# A minibinder against the strand edge of a DUF4442 protein

The surface this binder covers includes an exposed β-strand edge, a neighbouring helix and nearby loops. The target is a DUF4442 domain-containing protein, and the binder has 86 residues. All structures here are computed, and each edit's effect is inferred from those predictions rather than measured.

Target sequence: MSLAPLKKAWAFLSPLPYGKTILSIGIGLFVPYTGTIRPRVLDLQPGYSKVLMRDKRVVRNHLNSVHAIALMNLAELSTGLALNFGLPDDAISILTKLEIEYHKKARGDLIAECSVLDVPKVISERHSFNIQVATRDKQGDIVTTAKAQWLVGPARR

Starting binder: DDDDEVEEIEFTIKFTVNGNEVTIHMTITVHRDDGRVKVTLTFDITDSDGNEITITRTQIGDDGDIDPKEFVLHNAAFTILLYFLD

Here is the predicted structure of the unmutated complex.
Amino acid sequence: MSLAPLKKAWAFLSPLPYGKTILSIGIGLFVPYTGTIRPRVLDLQPGYSKVLMRDKRVVRNHLNSVHAIALMNLAELSTGLALNFGLPDDAISILTKLEIEYHKKARGDLIAECSVLDVPKVISERHSFNIQVATRDKQGDIVTTAKAQWLVGPARR
Amino acid sequence: DDDDEVEEIEFTIKFTVNGNEVTIHMTITVHRDDGRVKVTLTFDITDSDGNEITITRTQIGDDGDIDPKEFVLHNAAFTILLYFLD
């Protein structure tokens, strides 16, 4: 139950020539900040996520603003949640491309809001989804924009 | 008047998984222009059968907001991987 996403990711990746390596790289890419950004999911529906990241000391850079890496992790999480919550339980996904642009110094609590149109209810073959997300401060100003490409496929079998 | 600088660092890791030799070629590109910085990290993963996949991470922002060393450290999955492979 609590390990189902990990087991599903393993099933998708293990038949591929690089599946175990890709999984290990993916875990390493998320481990340094996943627990420390302490995201709070404010809303989650098929094809939609709204995630709060609080401005805490652990996510700040040397200029006393929210660290660029924490903002990147938030973009990855929000796009992943929006997509994966709408996918069939037997679908698995991997982030293959993430481009993030920083527009404004991030100070204070931040909200990432992501919408994904036309998330399929059935996944029969591999398909890439291009997803965009913007993160805003309390003034409503865009702090970051990000473009994410998620590769989605059926579970092994 | 404008500074336009490009740096590129490459390195390669090889290991064997289930009898298949896997090569990860990592490229770090830093492009600075007029106070803006674009940092791209690319993993080109190939195996001994010639299969391949590319994973890319990119940050774009003002020079004071982007630290390429911190970007590489966060995305140093292969560094963490090297530690666990030793």
């Amino acid at each position: 139950m609590s390990l189902a996403p990990l087991k599903k990711a393993w099933a998708f990746l293990s038949p591929l020539p690089y599946g175990k390596t890709i999984l290990s790289i993916g875990i390493g890419l998320f481990v340094p900040y996943t627990g420390t950004i302490r995201p709070r999911v404010l809303d989650l529906q098929p094809g939609y996520s709204k995630v709060l990241m609080r401005d805490k000391r652990v996510v700040r850079n040397h200029l006393n603003s929210v660290h660029a890496i924490a903002l990147m992790n938030l973009a990855e999480l929000s796009t992943g949640l929006a997509l994966n919550f709408g996918l069939p339980d037997d679908a698995i996904s991997i982030l293959t491309k993430l481009e993030i642009e920083y527009h404004k110094k991030a100070r204070g609590d931040l909200i990432a809001e992501c919408s994904v149109l036309d998330v399929p209810k059935v996944i029969s073959e591999r398909h890439s989804f291009n997803i965009q997300v913007a993160t805003r401060d309390k003034q409503g100003d865009i702090v970051t924009t990000a473009k994410a490409q998620w590769l989605v496929g059926p579970a092994r079998r | 008047d404008d500074d336009d600088e490009v740096e590129e660092i490459e390195f390669t890791i090889k290991f064997t998984v289930n009898g298949n030799e896997v090569t990860i070629h990592m490229t770090i590109t830093v492009h600075r222009d007029d106070g803006r910085v674009k940092v791209t990290l690319t993993f080109d993963i190939t195996d001994s059968d010639g299969n391949e996949i590319t994973i890319t991470r990119t940050q774009i922002g003002d020079d004071g907001d982007i630290d390429p060393k911190e970007f590489v450290l966060h995305n140093a999955a292969f560094t963490i991987l090297l530690y666990f492979l030793d």

Initially, the binder's fourth strand pairs with the target from Thr96 to Tyr102, while its helix meets target Tyr33, Ile69 and Met72. Each step edits the reference, meaning the best design so far.

## The binder's sheet and its borders

Step 1 makes N18Y, and the modelled interface deteriorates. Binder Asn18 lies in a loop with no consistent target contact, and the tyrosine variant cannot be placed reliably, so the contacts offer no explanation.

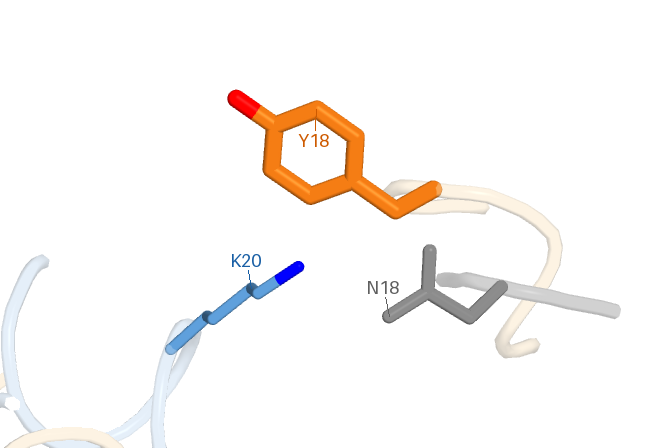
N18Y overlaid on the earlier pose near target Lys20, with the old side chain gray, the new one orange and the target blue. The close-ups each come from a single predicted structure, whose polar contacts are dashed; the discussion ignores those that don't recur across predictions.

Step 2, I53S with R57I, is predicted to be harmful. On the pairing strand, binder Ile53 rests against target Ile22, while Arg57 grazes target Met72, Glu76 and Leu95, among others. The docking becomes uncertain, perhaps through the loss of a hydrophobic contact or a charge.

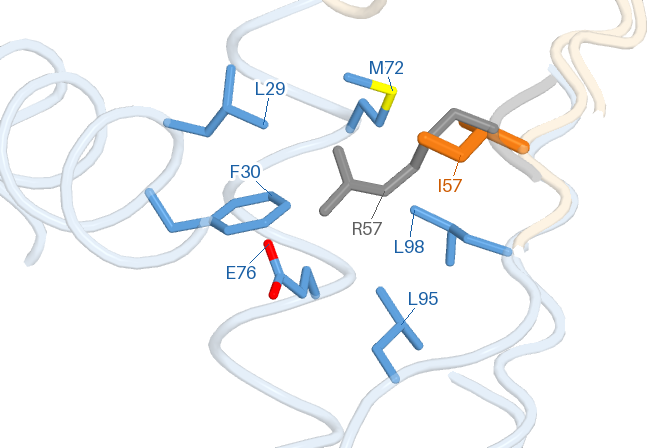
R57I with target Leu29, Phe30, Met72, Glu76, Leu95 and Leu98.

Step 3 combines N51D, I55V, N75G and L81Y, and is predicted to destabilize the complex severely. Binder Asn51 and Asn75 had touched target Pro17 and Leu29, respectively; the other two made only glancing contacts. No dependable pose remains. Glycine may weaken the helix, but no edit is isolated.

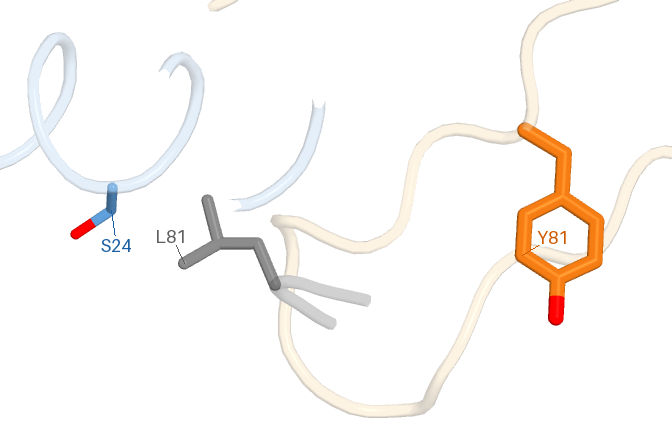
L81Y overlaid on the earlier pose beside target Ser24.

In step 4, F15Y is predicted to be harmless but no help. The first-strand contact with target Thr21 disappears as the binder shifts, while binder Ile53 gains target Ile94 and binder Phe78 gains target Tyr33. These changes may offset each other. The starting design remains the reference.

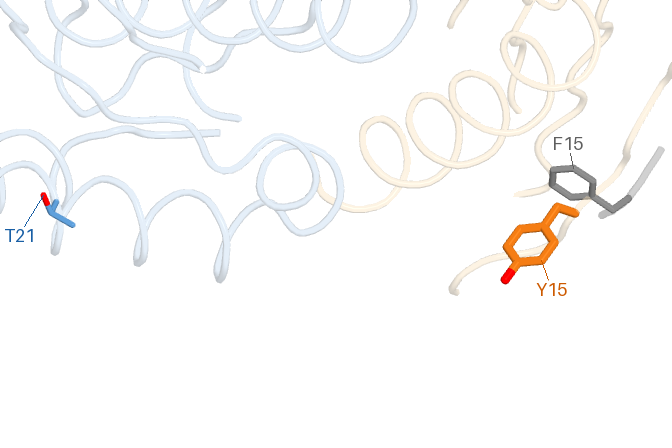
F15Y beside target Thr21.

With E52W and T58L in step 5, the modelled interface deteriorates sharply, leaving no credible pose. Binder Glu52 only brushed target Tyr18, but Thr58 made backbone hydrogen bonds to target Leu98 and Ile100 and lay against Glu99. Leucine lacks threonine's strand-favoring β-branch, although the bulky tryptophan could also be responsible.

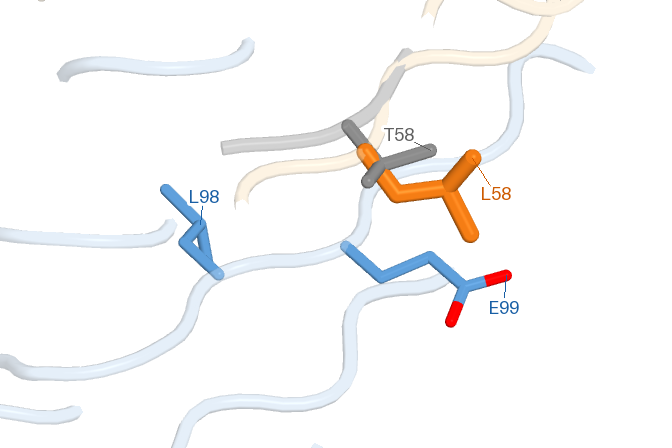
T58L overlaid on the earlier pose at target Leu98 and Glu99.

## The paired strand and the helix beside it

Step 6 brings T56E, Q59A, H74Y and L82E, and the modelled interface improves. Binder Glu56 keeps the backbone bonds to target Thr96 and Leu98 and adds a salt bridge to Lys97. On the helix, binder Tyr74 retains histidine's packing against target Tyr33 and Ile69 and adds a hydrogen bond to Asn73.

These gains plausibly outweigh two apparent costs: binder Ala59 gives up glutamine's hydrogen bond to target Tyr102, and binder Glu82 approaches the like-charged target Glu76. The pose also shifts, bringing binder Ile53 onto target Ile94. All four edits enter the reference.

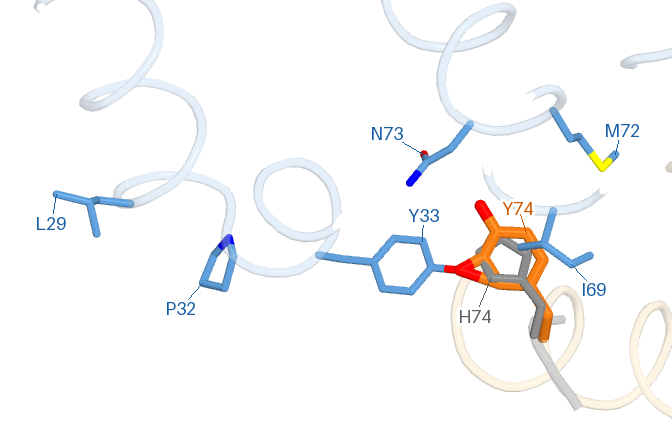
H74Y among target Leu29, Pro32, Tyr33, Ile69, Met72 and Asn73.

Step 7, comprising I53V, E56L, I66Y and Y74F, is predicted to be very harmful. Leucine cannot form the salt bridge to target Lys97, and phenylalanine lacks the hydroxyl for target Asn73. The other edits alter side chains touching target Ile94 and Tyr102. With no reliable pose, these effects cannot be separated.

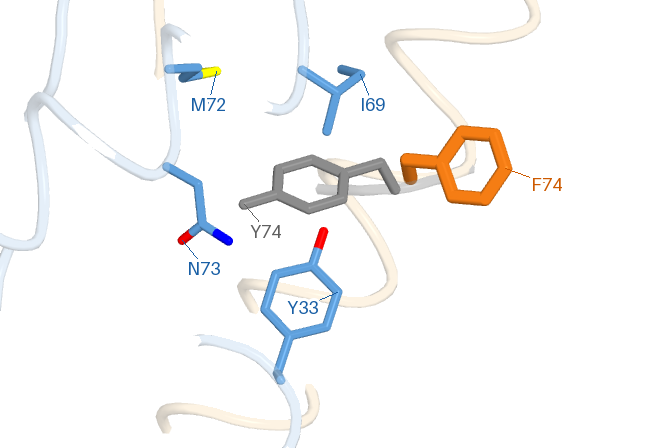
Y74F overlaid on the earlier pose with target Tyr33, Ile69, Met72 and Asn73.

I53Y and I55D, in step 8, are predicted to destabilize the complex greatly. The two binder isoleucines lie by target Ile94, with Ile55 also skimming Leu95 and Thr96. A large ring and a carboxylate probably suit this mostly nonpolar stretch poorly, and the model finds no convincing placement.

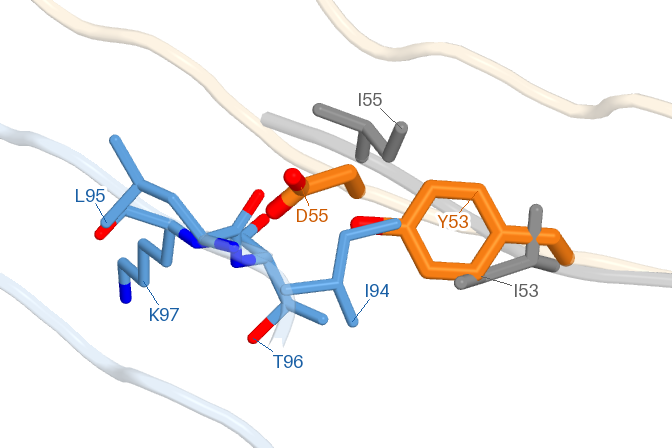
I53Y and I55D overlaid on the earlier pose along target Ile94 to Lys97.

Step 9 tries I66L, leaving the modelled interface essentially unchanged. The loop isoleucine packs against target Tyr102, whereas leucine only grazes that ring and Ala68. This position seems to tolerate either shape, and the reference keeps isoleucine.

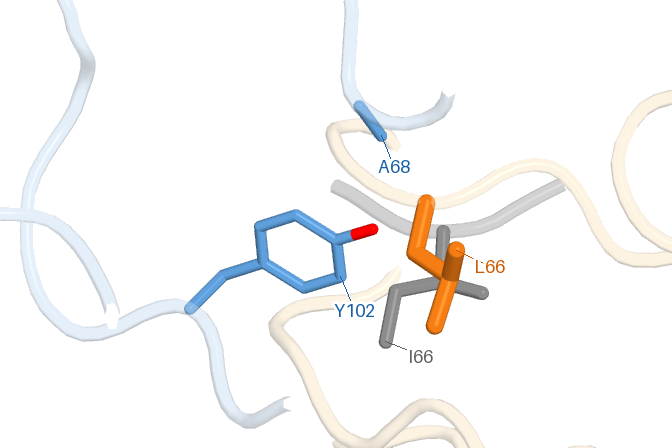
I66L near target Ala68 and Tyr102.

For step 10, A59L with I60T, the prediction is a large destabilization. Binder Ile60 had made backbone bonds to target Ile100 and Tyr102 while lying against Glu99 and Glu101. Threonine offers less nonpolar surface, and leucine may crowd the spot where binder Ala59 sat. Either could explain why the pose becomes unreliable.

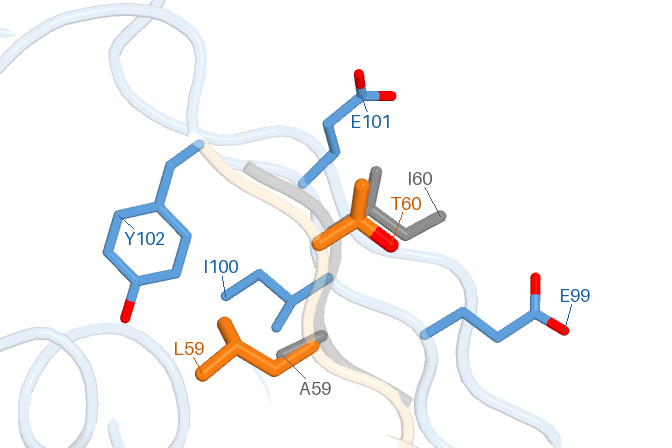
I60T and A59L along target Glu99 to Tyr102.

Step 11 introduces F78K, which is predicted to stabilize the complex. Like phenylalanine, the binder's lysine packs against target Tyr33, but it also hydrogen-bonds to Asn73 and forms a salt bridge with Glu76. A hydrocarbon stem with a charged tip appears well matched to this mixed patch. The pose adjusts, and binder Arg57 gains a hydrogen bond to the target's Leu95 backbone. Lys78 is carried forward.

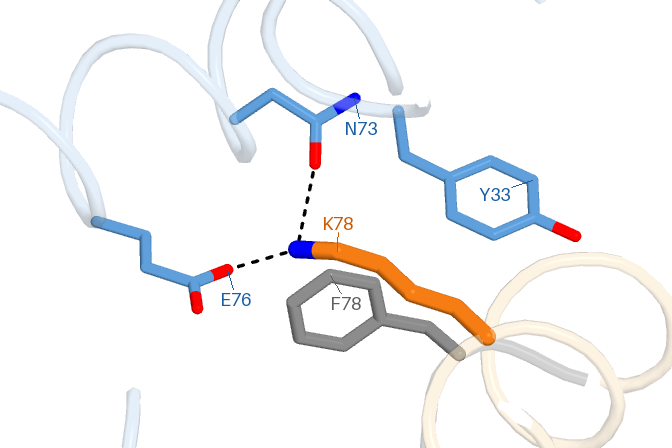
F78K with target Tyr33, Asn73 and Glu76.

## Along the strand edge and into the loop

Step 12 makes E56G, R57Q, G64L and I66L, and the modelled interface deteriorates badly. Binder Gly56 keeps the backbone pairing but loses contact with target Lys97. Binder Gln57 loses arginine's packing on target Met72 and Leu95, along with the hydrogen bond. In the loop, binder Leu64 just reaches target Leu63, and binder Leu66 still meets target Tyr102. Since I66L alone was neutral earlier, the strand losses seem likelier causes.

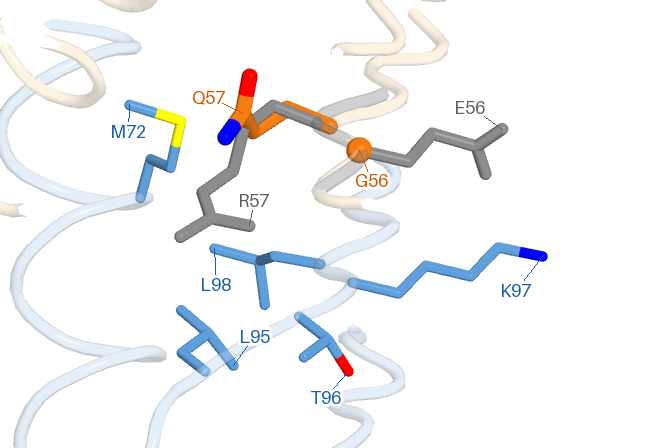
E56G and R57Q with target Met72 and Leu95 to Leu98.

I60L, alone in step 13, is predicted to be strongly harmful. Leucine keeps the same backbone bonds and the same packing on target Glu99 and Glu101, so the contacts do not explain the result. Isoleucine's β-branched shape may support the strand better.

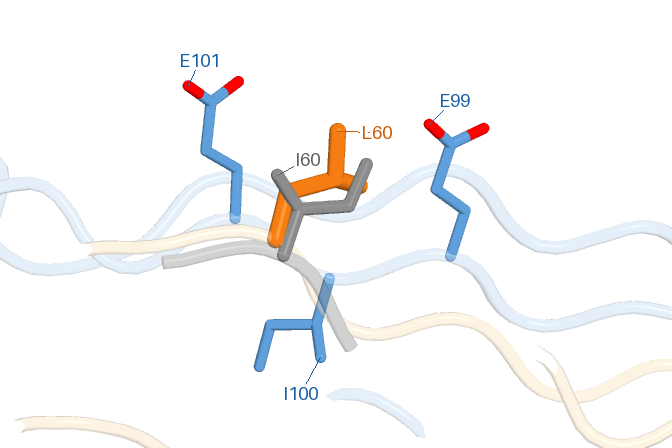
I60L beside target Glu99, Ile100 and Glu101.

Step 14 pairs T58I with N75L and is predicted to be helpful. Binder Ile58 preserves threonine's backbone bonds and contact with target Glu99, while binder Leu75 replaces asparagine against target Met72. Isoleucine keeps the β-branch, and leucine suits both a helix and a methionine neighbour, so either may contribute. Both join the reference, although the shifted pose loses the hydrogen bond from binder Lys78 to target Asn73.

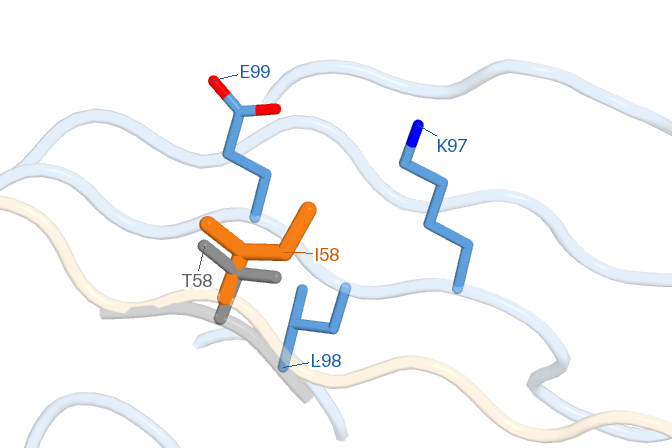
T58I by target Lys97, Leu98 and Glu99, with the old binder overlaid on the new pose.

Step 15 reverses a loop charge with D65R, and a large destabilization is predicted. Binder Asp65 formed a salt bridge with target Lys105; arginine instead lies against target Tyr102. Binder Tyr74 also loses its hold on target Asn73. Replacing an attraction with a positive charge near the lysine is the likely cause.

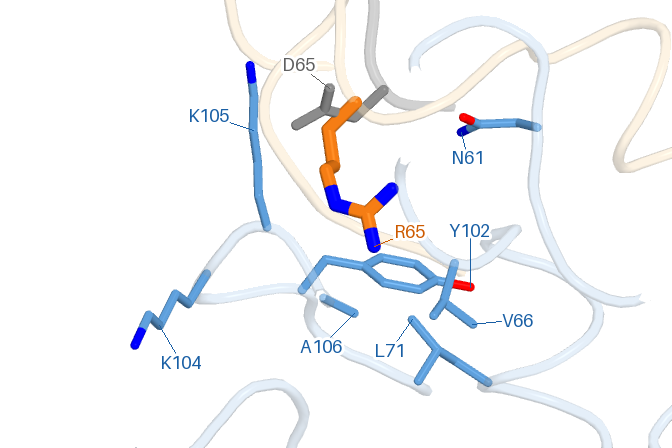
D65R near target Tyr102, Lys104 and Lys105.

Under I55R, E56I, I58F and F71V in step 16, the modelled interface deteriorates steeply, and no trustworthy pose emerges. The strand edits change the side chains meeting target Thr96, Lys97 and Glu99, removing the salt bridge. Valine is also probably too small to replace binder Phe71, which spanned target Ala68, Ile69, Met72 and Tyr102. Any of these could matter.

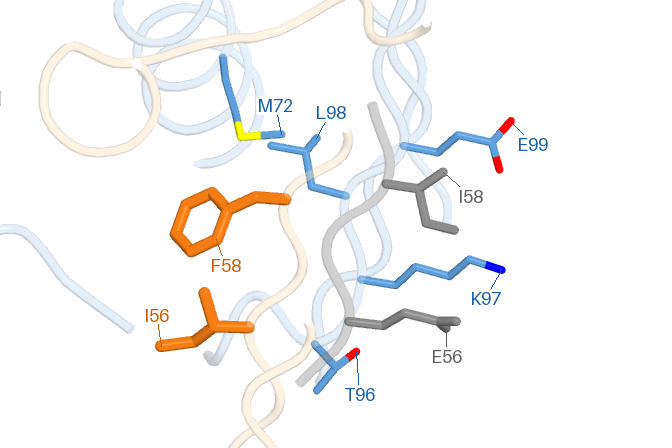
I58F and E56I overlaid on the earlier pose with target Met72 and Thr96 to Glu99.

Step 17, I53E with I58T, is predicted to do serious harm, with the docking again unresolved. Threonine supported strand pairing at binder position 58 in earlier references, so suspicion falls mainly on the charge replacing binder Ile53 against target Ile94 and Thr96.

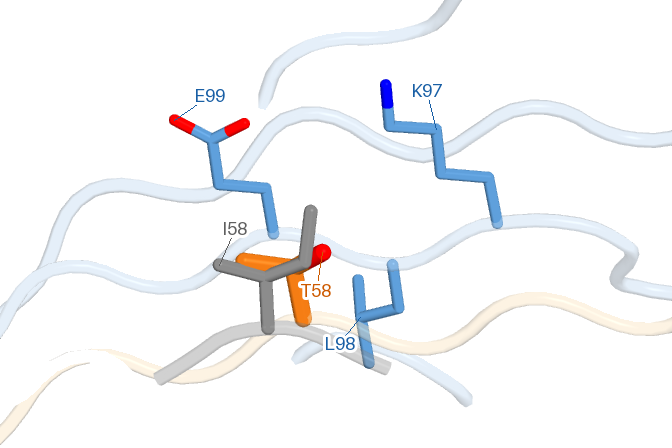
I58T overlaid on the earlier pose by target Lys97, Leu98 and Glu99.

## The helix face

Step 18 combines L41V, E70A, A77S and Y83V, and the modelled interface improves. Binder Ser77 adds a hydrogen bond to target Tyr33, where alanine had no stable contact. Binder Ala70 gives up glutamate's hydrogen bond to target His67 and only brushes Ile69, and binder Leu75 leaves target Met72. Binder positions 41 and 83 have no consistent target contact before or after. The serine is a plausible contributor, though never tested alone. All four edits are kept.

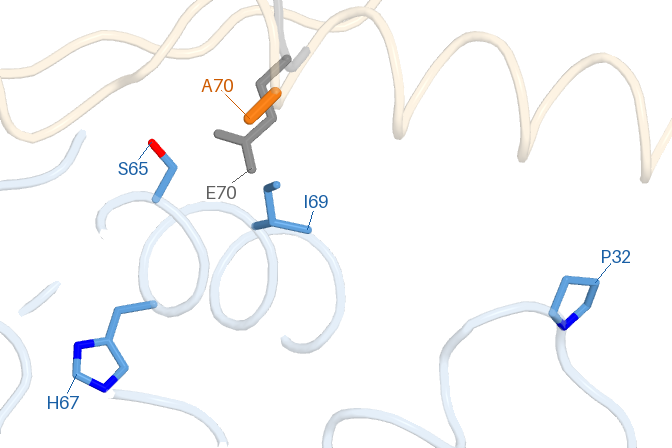
E70A near target Pro32, Ser65, His67 and Ile69.

## What the target favors

The design from step 18 is the best overall, with a confidently modelled interface predicted to be far better than the starting one.

Final binder: DDDDEVEEIEFTIKFTVNGNEVTIHMTITVHRDDGRVKVTVTFDITDSDGNEITIERIAIGDDGDIDPKAFVLYLASKTILEVFLD

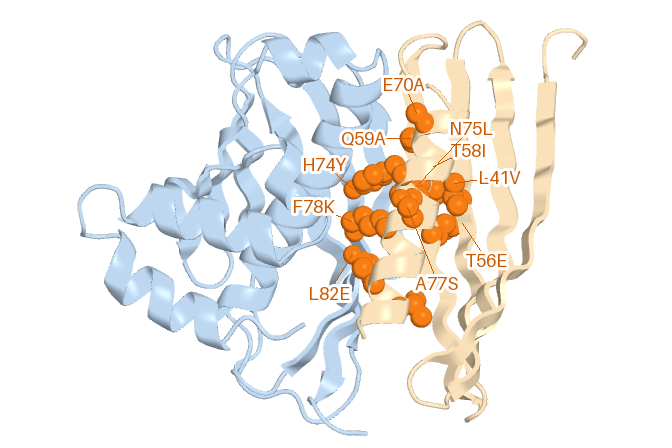
The final complex, with the target pale blue, the binder pale orange and side chains that differ from the start as orange spheres.

The predictions favor a strand that pairs with target Thr96 to Tyr102 through binder positions 56, 58 and 60, with a β-branched residue at 58 and isoleucine at 60. Binder Ile53 and Ile55 cover target Ile94 and Thr96, and binder Arg57 reaches the target's Leu95 backbone. Complementary charges line this edge: binder Glu56, Arg36 and Asp65 face target Lys97, Glu101 and Lys105, respectively.

On the helix, they favor binder Phe71 against the patch around target Ile69 and Met72, with binder Ile66 nearby on target Tyr102. Around target Tyr33, Asn73 and Glu76, the favored side chains offer polar tips: binder Tyr74, Ser77 and Lys78.

The clearest things to avoid, from single edits, are leucine at binder position 60, arginine at 65 and, less severely, tyrosine at 18. Replacing binder Ile53, Ile55, Glu56 or Arg57 also fares poorly in the predictions, though always alongside other edits.